Q: What is the target, and where does the binder sit on it?

A: It is a PilZ domain-containing protein from Thermodesulfobacteriaceae. The site runs along a target helix and the mostly looped stretch before it, and the 65-residue minibinder lies against it with its first helix. Every structure here is a model, and every verdict on binding is a prediction drawn from the modelled interface, not a measurement.

Q: The target sequence is: MGREAVRIDVVIPLEVTKLDPSEIENRIAHVVGDTSVFSYIPVKDTIDEALNSWLKLINAKLDYLINLMSREKEGFNKLPYKKVNLSEKGLRFISQEPFEINDFVEIKTVLDLYQPVGFYLYGKVVRCKPVEGKFEVAVEFVNLTKDIREKIGFFILQKEREIIREMREI

The starting binder, our first working design, is: SEQLKNDLRQIAFKIYIIRKLFYELKIDDAIAAGGGGEAIIADSKLQIKRAYRDYLYAVSEIAKL

Predicted complex (target, then binder):
Amino acid sequence: MGREAVRIDVVIPLEVTKLDPSEIENRIAHVVGDTSVFSYIPVKDTIDEALNSWLKLINAKLDYLINLMSREKEGFNKLPYKKVNLSEKGLRFISQEPFEINDFVEIKTVLDLYQPVGFYLYGKVVRCKPVEGKFEVAVEFVNLTKDIREKIGFFILQKEREIIREMREI
Amino acid sequence: SEQLKNDLRQIAFKIYIIRKLFYELKIDDAIAAGGGGEAIIADSKLQIKRAYRDYLYAVSEIAKL
Repeated sequence: MGREAVRIDVVIPLEVTKLDPSEIENRIAHVVGDTSVFSYIPVKDTIDEALNSWLKLINAKLDYLINLMSREKEGFNKLPYKKVNLSEKGLRFISQEPFEINDFVEIKTVLDLYQPVGFYLYGKVVRCKPVEGKFEVAVEFVNLTKDIREKIGFFILQKEREIIREMREI
Repeated sequence: SEQLKNDLRQIAFKIYIIRKLFYELKIDDAIAAGGGGEAIIADSKLQIKRAYRDYLYAVSEIAKL
């Protein structure tokens, strides 16, 4: 039996912007500041292995700095926090502006995966419903990679575990 | 080894990216502050070009290993 996607309510940095339909084909979900990881080639020399381990550590520290600076450069640190209902398949949020069904959108957000990670996600509007002078907008993700879907899923699982833990601490 | 060279090339490239981001942020700050930032912007653009040149030099040296 297939599983329905788990949904959570969270407050996260969010910006959703309409895209020209001609742009969506070339837009693929990715993380901010991503640099390609070279393929691993096993090293047999013990001294060479130790040096390679040090270099991998340095690379990881540089990735952290690049991600931090890239979020600042690309405006992720200034995104407003919004209530979002999130799943691996899409999100819902409240917008002051209306969207049309089948609009394509770019979604900028930050998810905490033990450290802040900036995301560019892409989606198609599947519902826009008036609510108290604003609009409840539902978006289905498009052009996700397996890696990005797994990162979203990991975030959702961690948030579920936090909610359950908070209930038990009473 | 090729893995060692790959790790070093990644480091060299990431150092270039960090230098570029640093100066791009300086340019953004100078523009946001309004007039009087032309020298900072010009110098920052030069430093970005220098960062790329330094990266290419590093890659050429790594290839010799």

Does the variant with the binder swaps F22E+D28T bind more tightly than the working design?

A: No, it is predicted to bind less tightly. Binder F22 only grazes target M69, while D28 forms a salt bridge with target K73. Threonine cannot supply that charge, which may explain the loss, but the swaps come together and the variant has no reliable pose to inspect.

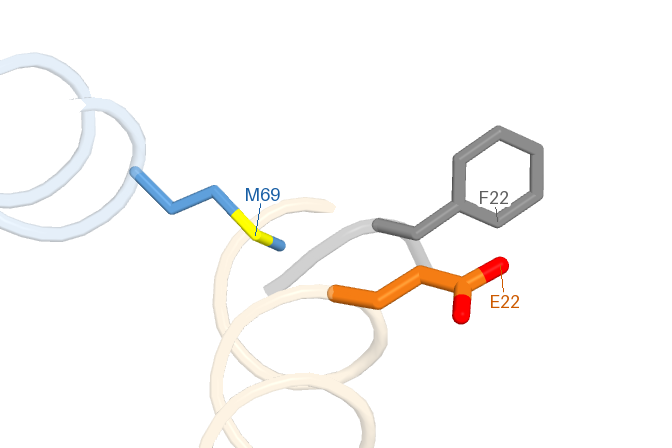
F22E beside target M69, with the old side chain gray, the new one orange and the target blue. Only one of the repeated predictions is pictured each time, with dashes for its possible hydrogen bonds; the discussion ignores those that don't recur across predictions.

Q: Is K14W a gain or a loss for binding?

A: A predicted loss. Binder K14 hydrogen-bonds to target N59, forms a salt bridge with D63 and lies against L62 and I66. Lysine suits this mixed patch, with a hydrocarbon stem and a charged tip. Tryptophan is bulky and uncharged, which may be why the variant cannot be placed with confidence.

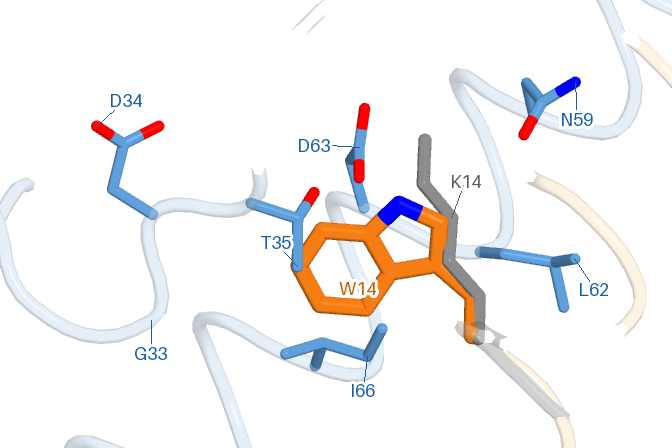
K14W laid onto the earlier pose, among target N59, L62, D63 and I66.

Q: Does Q3M+L21Q improve binding?

A: No, it makes modelled binding worse. Binder Q3 rests on target Y40 and V43, and L21 on target M69 and K73. The new pose is uncertain. Polar glutamine may cover methionine and the lysine stem less well than leucine does, though either swap could be responsible.

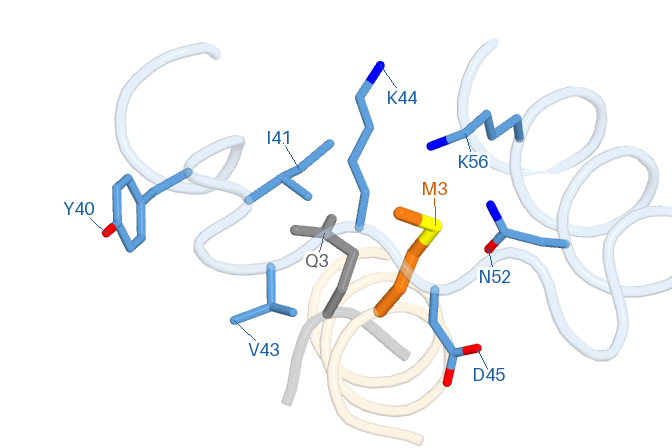
Q3M near target Y40, V43 and D45.

Q: Does F13Y+F22K make the binder bind better?

A: Yes, predicted binding goes up, and both swaps enter the working design. Binder F13 only brushes target T35, whereas Y13 sits against the aromatic target F38. K22, like F22, hardly reaches target M69. Elsewhere, binder D28 gains packing with target K73, while L4, D7 and L8 lose some contacts. The aromatic pairing may help, but neither swap can be credited alone.

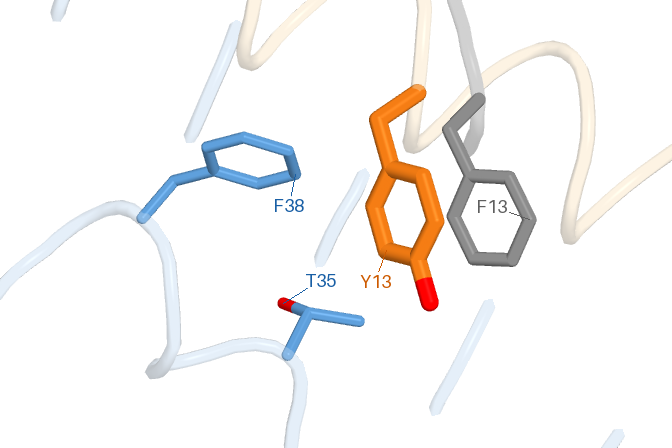
F13Y with target T35 and F38.

Q: Is K14T+I18V harmful or helpful?

A: Very harmful, the prediction says, and no dependable pose emerges. Threonine lacks the reach and charge that binder K14 offers target D63. Valine also trims binder I18, which nestles among the hydrophobic target residues L62, L65, I66 and M69. Both shortenings plausibly contribute.

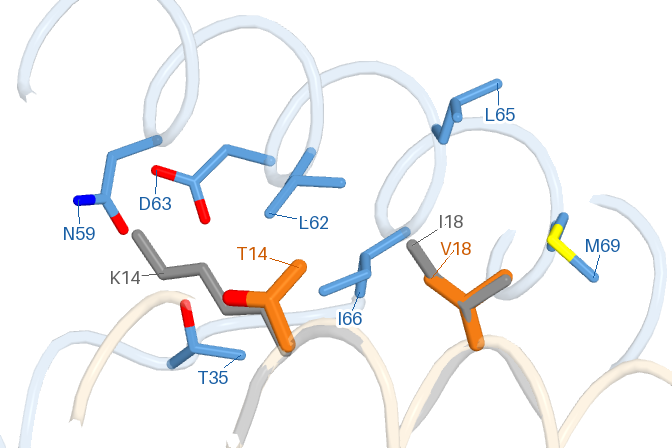
K14T+I18V laid onto the earlier pose, with target L62, D63, L65, I66 and M69.

Q: Is it true that N6S+Y13F leaves binding unaffected?

A: Yes, essentially unaffected in the model, so the working design stays. Binder N6 skims target F38, I41 and V43, and serine makes no lasting contact. F13 meets target F38 as Y13 does, suggesting the hydroxyl is dispensable. Binder I11 also picks up target L55.

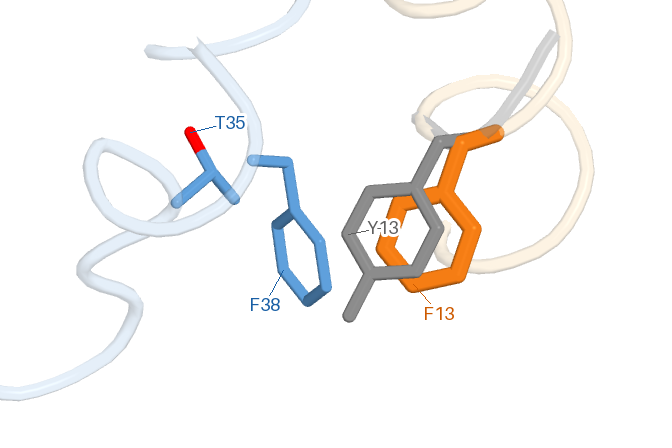
Y13F with target T35 and F38.

Q: Does L4F+K14L bind more tightly than the working design?

A: No, it is expected to bind far less tightly. Binder L4 has only glancing contact with target I47, L51 and L55, and the variant's placement is unclear. Leucine at 14 keeps hydrophobic character but cannot make the polar bonds to target N59 and D63, the likelier cause.

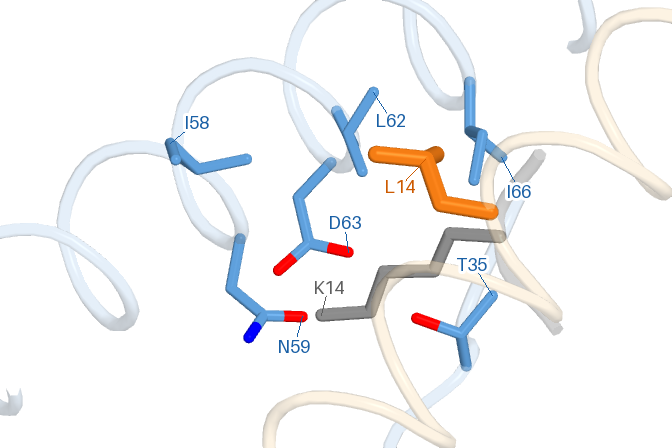
K14L laid onto the earlier pose, with target N59, L62, D63 and I66.

Q: Is N6S alone a gain or a loss?

A: Neither; it is a predicted wash and is not kept. Serine gives up the faint contacts of binder N6 with target F38, I41 and V43, which apparently contribute little.

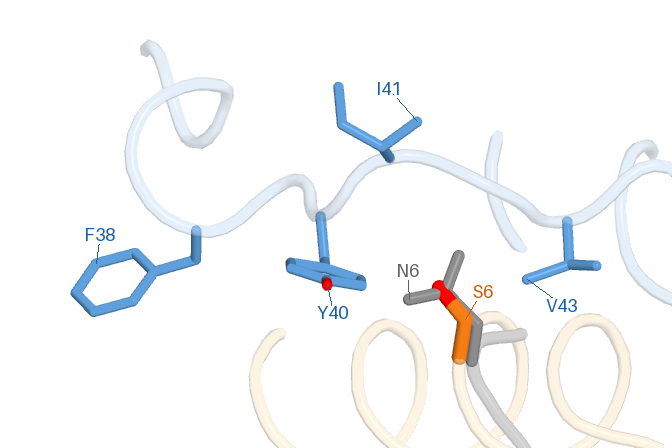
N6S near target F38, Y40, I41 and V43.

Q: Does L8D+K14Y improve binding?

A: No, computed binding is much worse, with no trustworthy pose. Binder L8 lightly touches target L55, so aspartate would bring a charge near a greasy surface. Tyrosine at 14 removes the positive partner of target D63. Either could hurt.

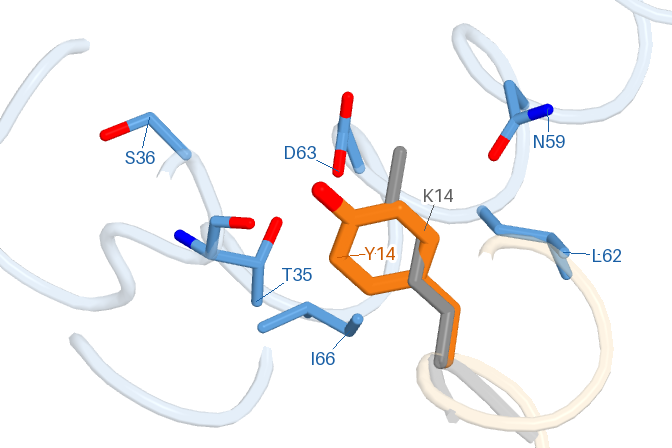
K14Y laid onto the earlier pose, with target N59, L62, D63 and I66.

Q: Does I11N make the binder bind better?

A: No, it is predicted to bind far worse. Binder I11 presses against target I58 and L62, and with asparagine the model finds no convincing arrangement. This lone swap suggests the position needs a hydrophobic side chain: burying an amide costs its bonds to water, and those target side chains offer no replacements.

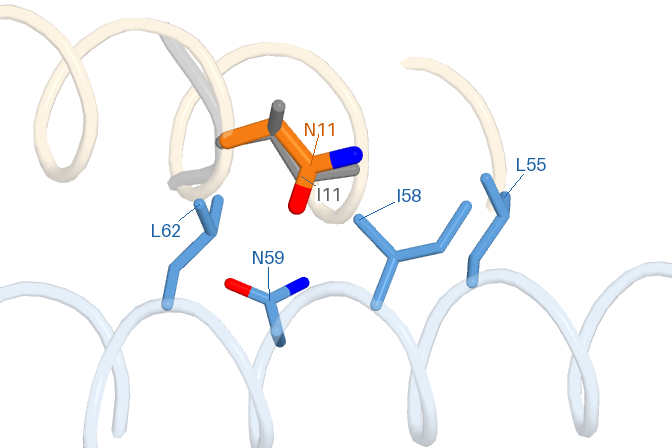
I11N laid onto the earlier pose, with target L55, I58, N59 and L62.

Q: Is E2K+G37N harmful or helpful?

A: Neither, by the prediction, so it is set aside. Binder position 2 scarcely meets target D45 with either charge, and binder loop position 37 has no stable contact before or after. Binder S1 gains contact with target I47, to no evident benefit.

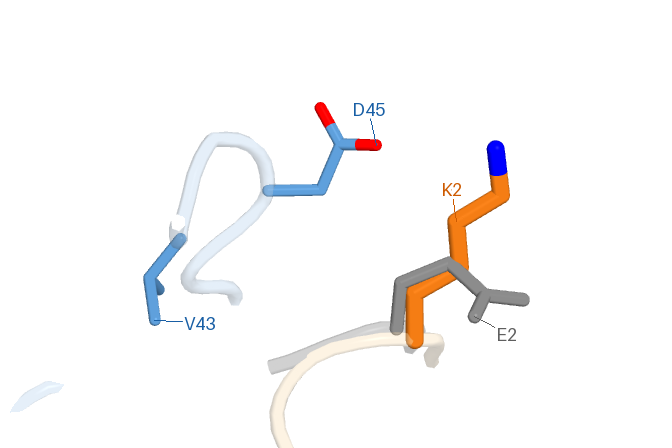
E2K near target V43 and D45.

Q: Is it true that L4P+D7Y leaves binding unaffected?

A: No, predicted binding rises, and both swaps are carried forward. Binder P4 settles on target L51, which L4 only skims. Binder D7 contacts target L55, but Y7 spreads over N52, L55 and K56, with a backbone hydrogen bond to N59. Binder Q3 also reaches target N52, and L8 regains target L55. The broad ring probably buries more surface, and proline is often tolerated in a helix's first turn, but their shares are unresolved.

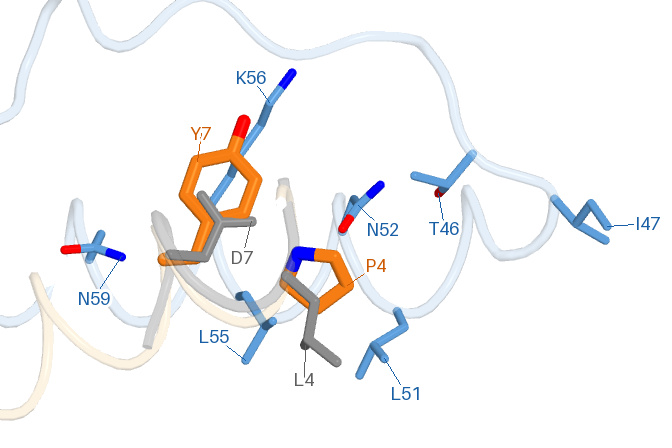
L4P+D7Y with target L51, N52, L55, K56 and N59.

Q: Does N6A bind more tightly than this working design?

A: Yes, more tightly in the model, and it is kept. Binder N6 now leans on target I41, which alanine barely reaches, while binder Q3 and K14 gain packing with target K44 and N59 respectively. The local contact does not explain the gain. Alanine favors helices more than asparagine or serine, so it may steady this segment.

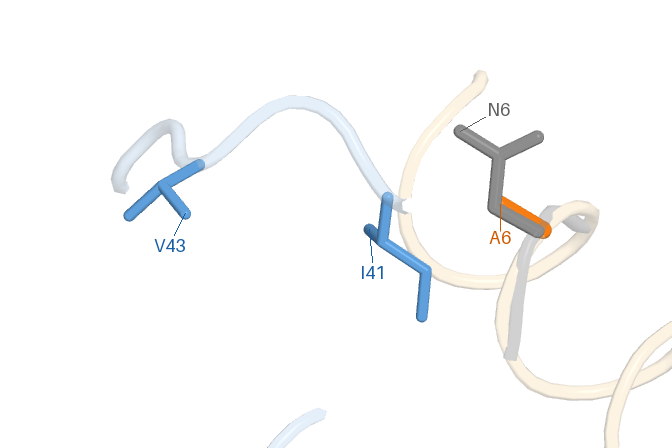
N6A beside target I41 and V43.

Q: Is Y13F+L25E a gain or a loss?

A: A large predicted loss. F13 keeps its contact with target F38, but binder L25 lies across target E72 and K73, and glutamate holds neither. Binder K14, I18 and D28 also lose some packing, although E24 gains a salt bridge to target K73. Since Y13F looks harmless in the earlier pairing, suspicion falls on losing leucine, perhaps compounded by repulsion from target E72.

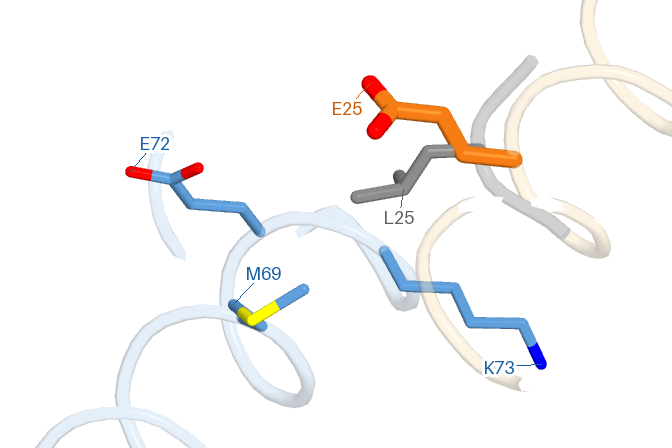
L25E with target M69, E72 and K73.

Q: Does S1D+L25N improve binding?

A: No, it makes expected binding much worse. Binder S1 just brushes target D48, and D1 adds a backbone hydrogen bond to target D45. However, N25 retains only a trace of leucine's contact with target K73, and binder K14 and D28 lose packing. Asparagine is neutral, so the likely problem shared with L25E is lost hydrophobic cover for the stems of target E72 and K73, though neither swap is isolated.

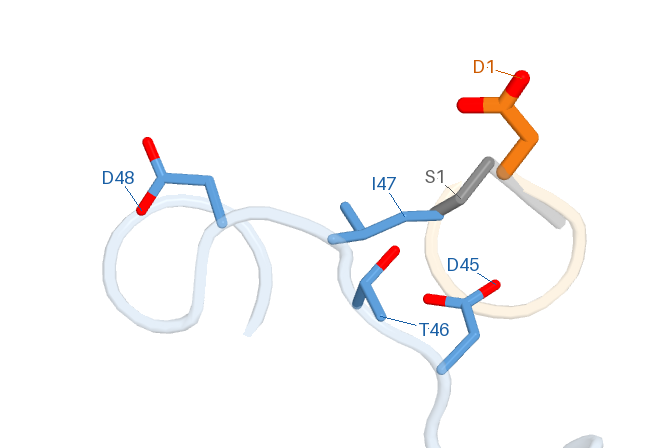
S1D near target D45, T46, I47 and D48.

Q: Does P4N+Y7I make the binder bind better?

A: No, it binds far worse in the prediction. Binder P4 touches target D48, L51 and N52; N4 touches target L51 and L55 and hydrogen-bonds to N52. I7 keeps target L55 and K56 but loses tyrosine's contacts with I41, N52 and N59. Binder Q10 and I11 pick up target N59, while Q3 loses target K44. The missing ring is a plausible cause, but proline may matter too.

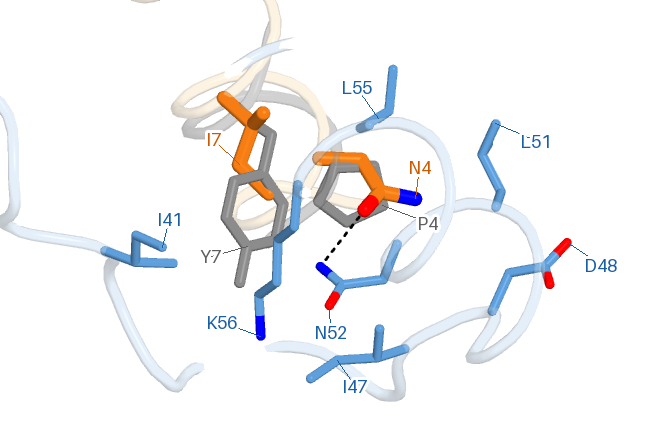
P4N+Y7I with target I41, D48, L51, N52, L55 and K56.

Q: Is S1R+K14Y harmful or helpful?

A: Strongly harmful, as computed, leaving the pose unresolved. Binder S1 is marginal beside target D48, whereas K14 bonds to target N59 and D63. Every replacement of K14 so far accompanies a predicted loss, which points to the lysine.

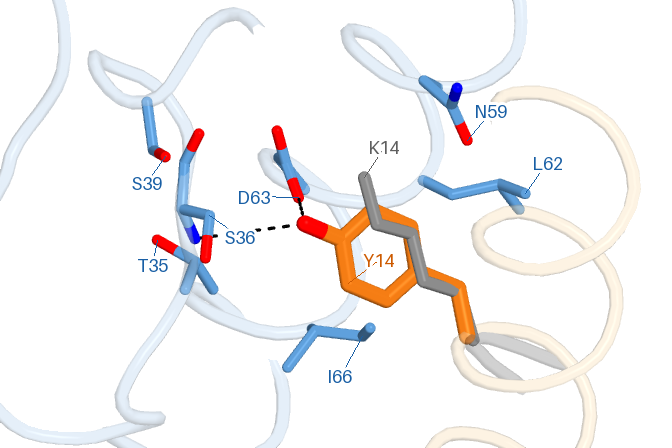
K14Y among target S39, N59, L62, D63 and I66.

Q: Is it true that Y13F+I18M leaves binding unaffected?

A: No, modelled binding drops sharply. F13 still meets target F38. M18 keeps target L65, I66 and M69 but loses isoleucine's contact with L62. Binder K14 also loses packing with target N59, while Q3 gains a hydrogen bond to the target D45 backbone. Shape may matter beyond greasiness, with branched isoleucine fitting better than flexible methionine, though the pairing leaves some doubt.

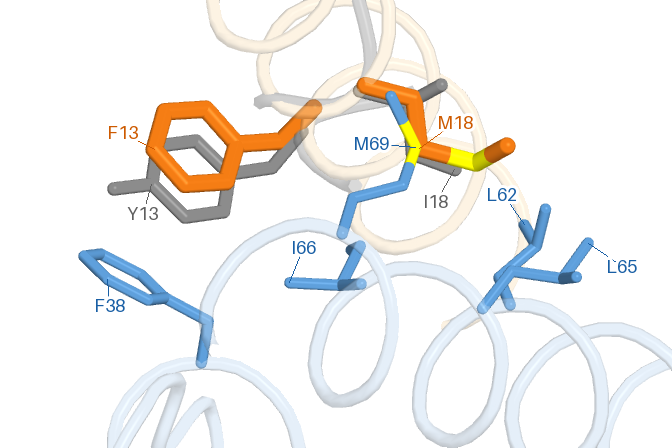
Y13F+I18M with target F38, L62, L65, I66 and M69.

Q: Does Q3A+Y13I bind more tightly than the working design?

A: Yes, it is predicted to bind more tightly, and both swaps stay. Binder Q3 touches target K44 and hydrogen-bonds to N52; A3 instead tucks against target P42 and D45. I13 keeps target F38, which binder I17 now reaches too. Smaller side chains may let the target loop sit closer, but the credit cannot be divided.

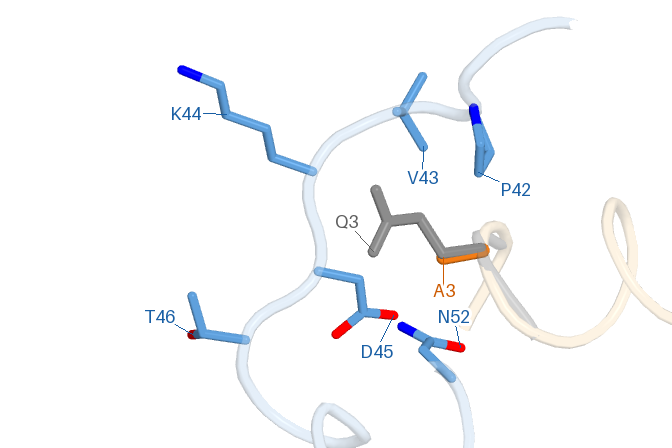
Q3A with target P42, K44, D45 and N52.

Q: Which design comes out best overall?

A: The one carrying Q3A+L4P+N6A+D7Y+F13I+F22K, which is predicted to bind far better than the start and has a confidently modelled interface.

Its sequence is: SEAPKAYLRQIAIKIYIIRKLKYELKIDDAIAAGGGGEAIIADSKLQIKRAYRDYLYAVSEIAKL

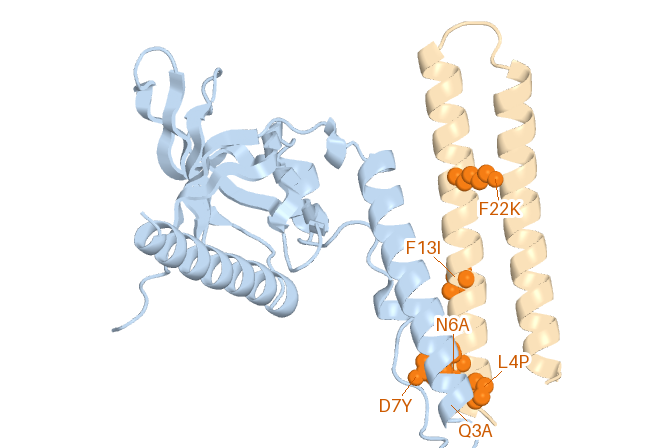
The whole final complex, target pale blue and binder pale orange, with side chains that differ from the start as orange spheres.

Q: So what does this target want from a binder?

A: The predictions favor a helix with a hydrophobic stripe and one well-placed lysine. Binder I11 and I18 cover the target's nonpolar run from L55 to M69. Between them, K14 lays its stem on target L62 and I66 and bonds to S39, N59 and D63. Farther along, binder L21 and L25 cover target M69, E72 and K73, and the acidic binder D28 pairs with that lysine.

Near the binder's N-terminus, they favor proline at 4 together with tyrosine at 7, facing target L51 through N59, and alanine at 3 and 6. Binder Q10 hydrogen-bonds to the backbone of target F38 and Y40, while I13 and I17 give F38 nonpolar partners, with no ring required. Among the gains, only N6A is isolated; the others come in pairs.

They disfavor replacing K14 or making I11 polar, the clearest lessons because single swaps show them. Paired swaps also argue against polar residues at binder positions 21 and 25, valine or methionine at 18, and giving up the P4 and Y7 combination. The swaps at binder positions 2 and 37, which have little or no target contact, make no clear predicted difference.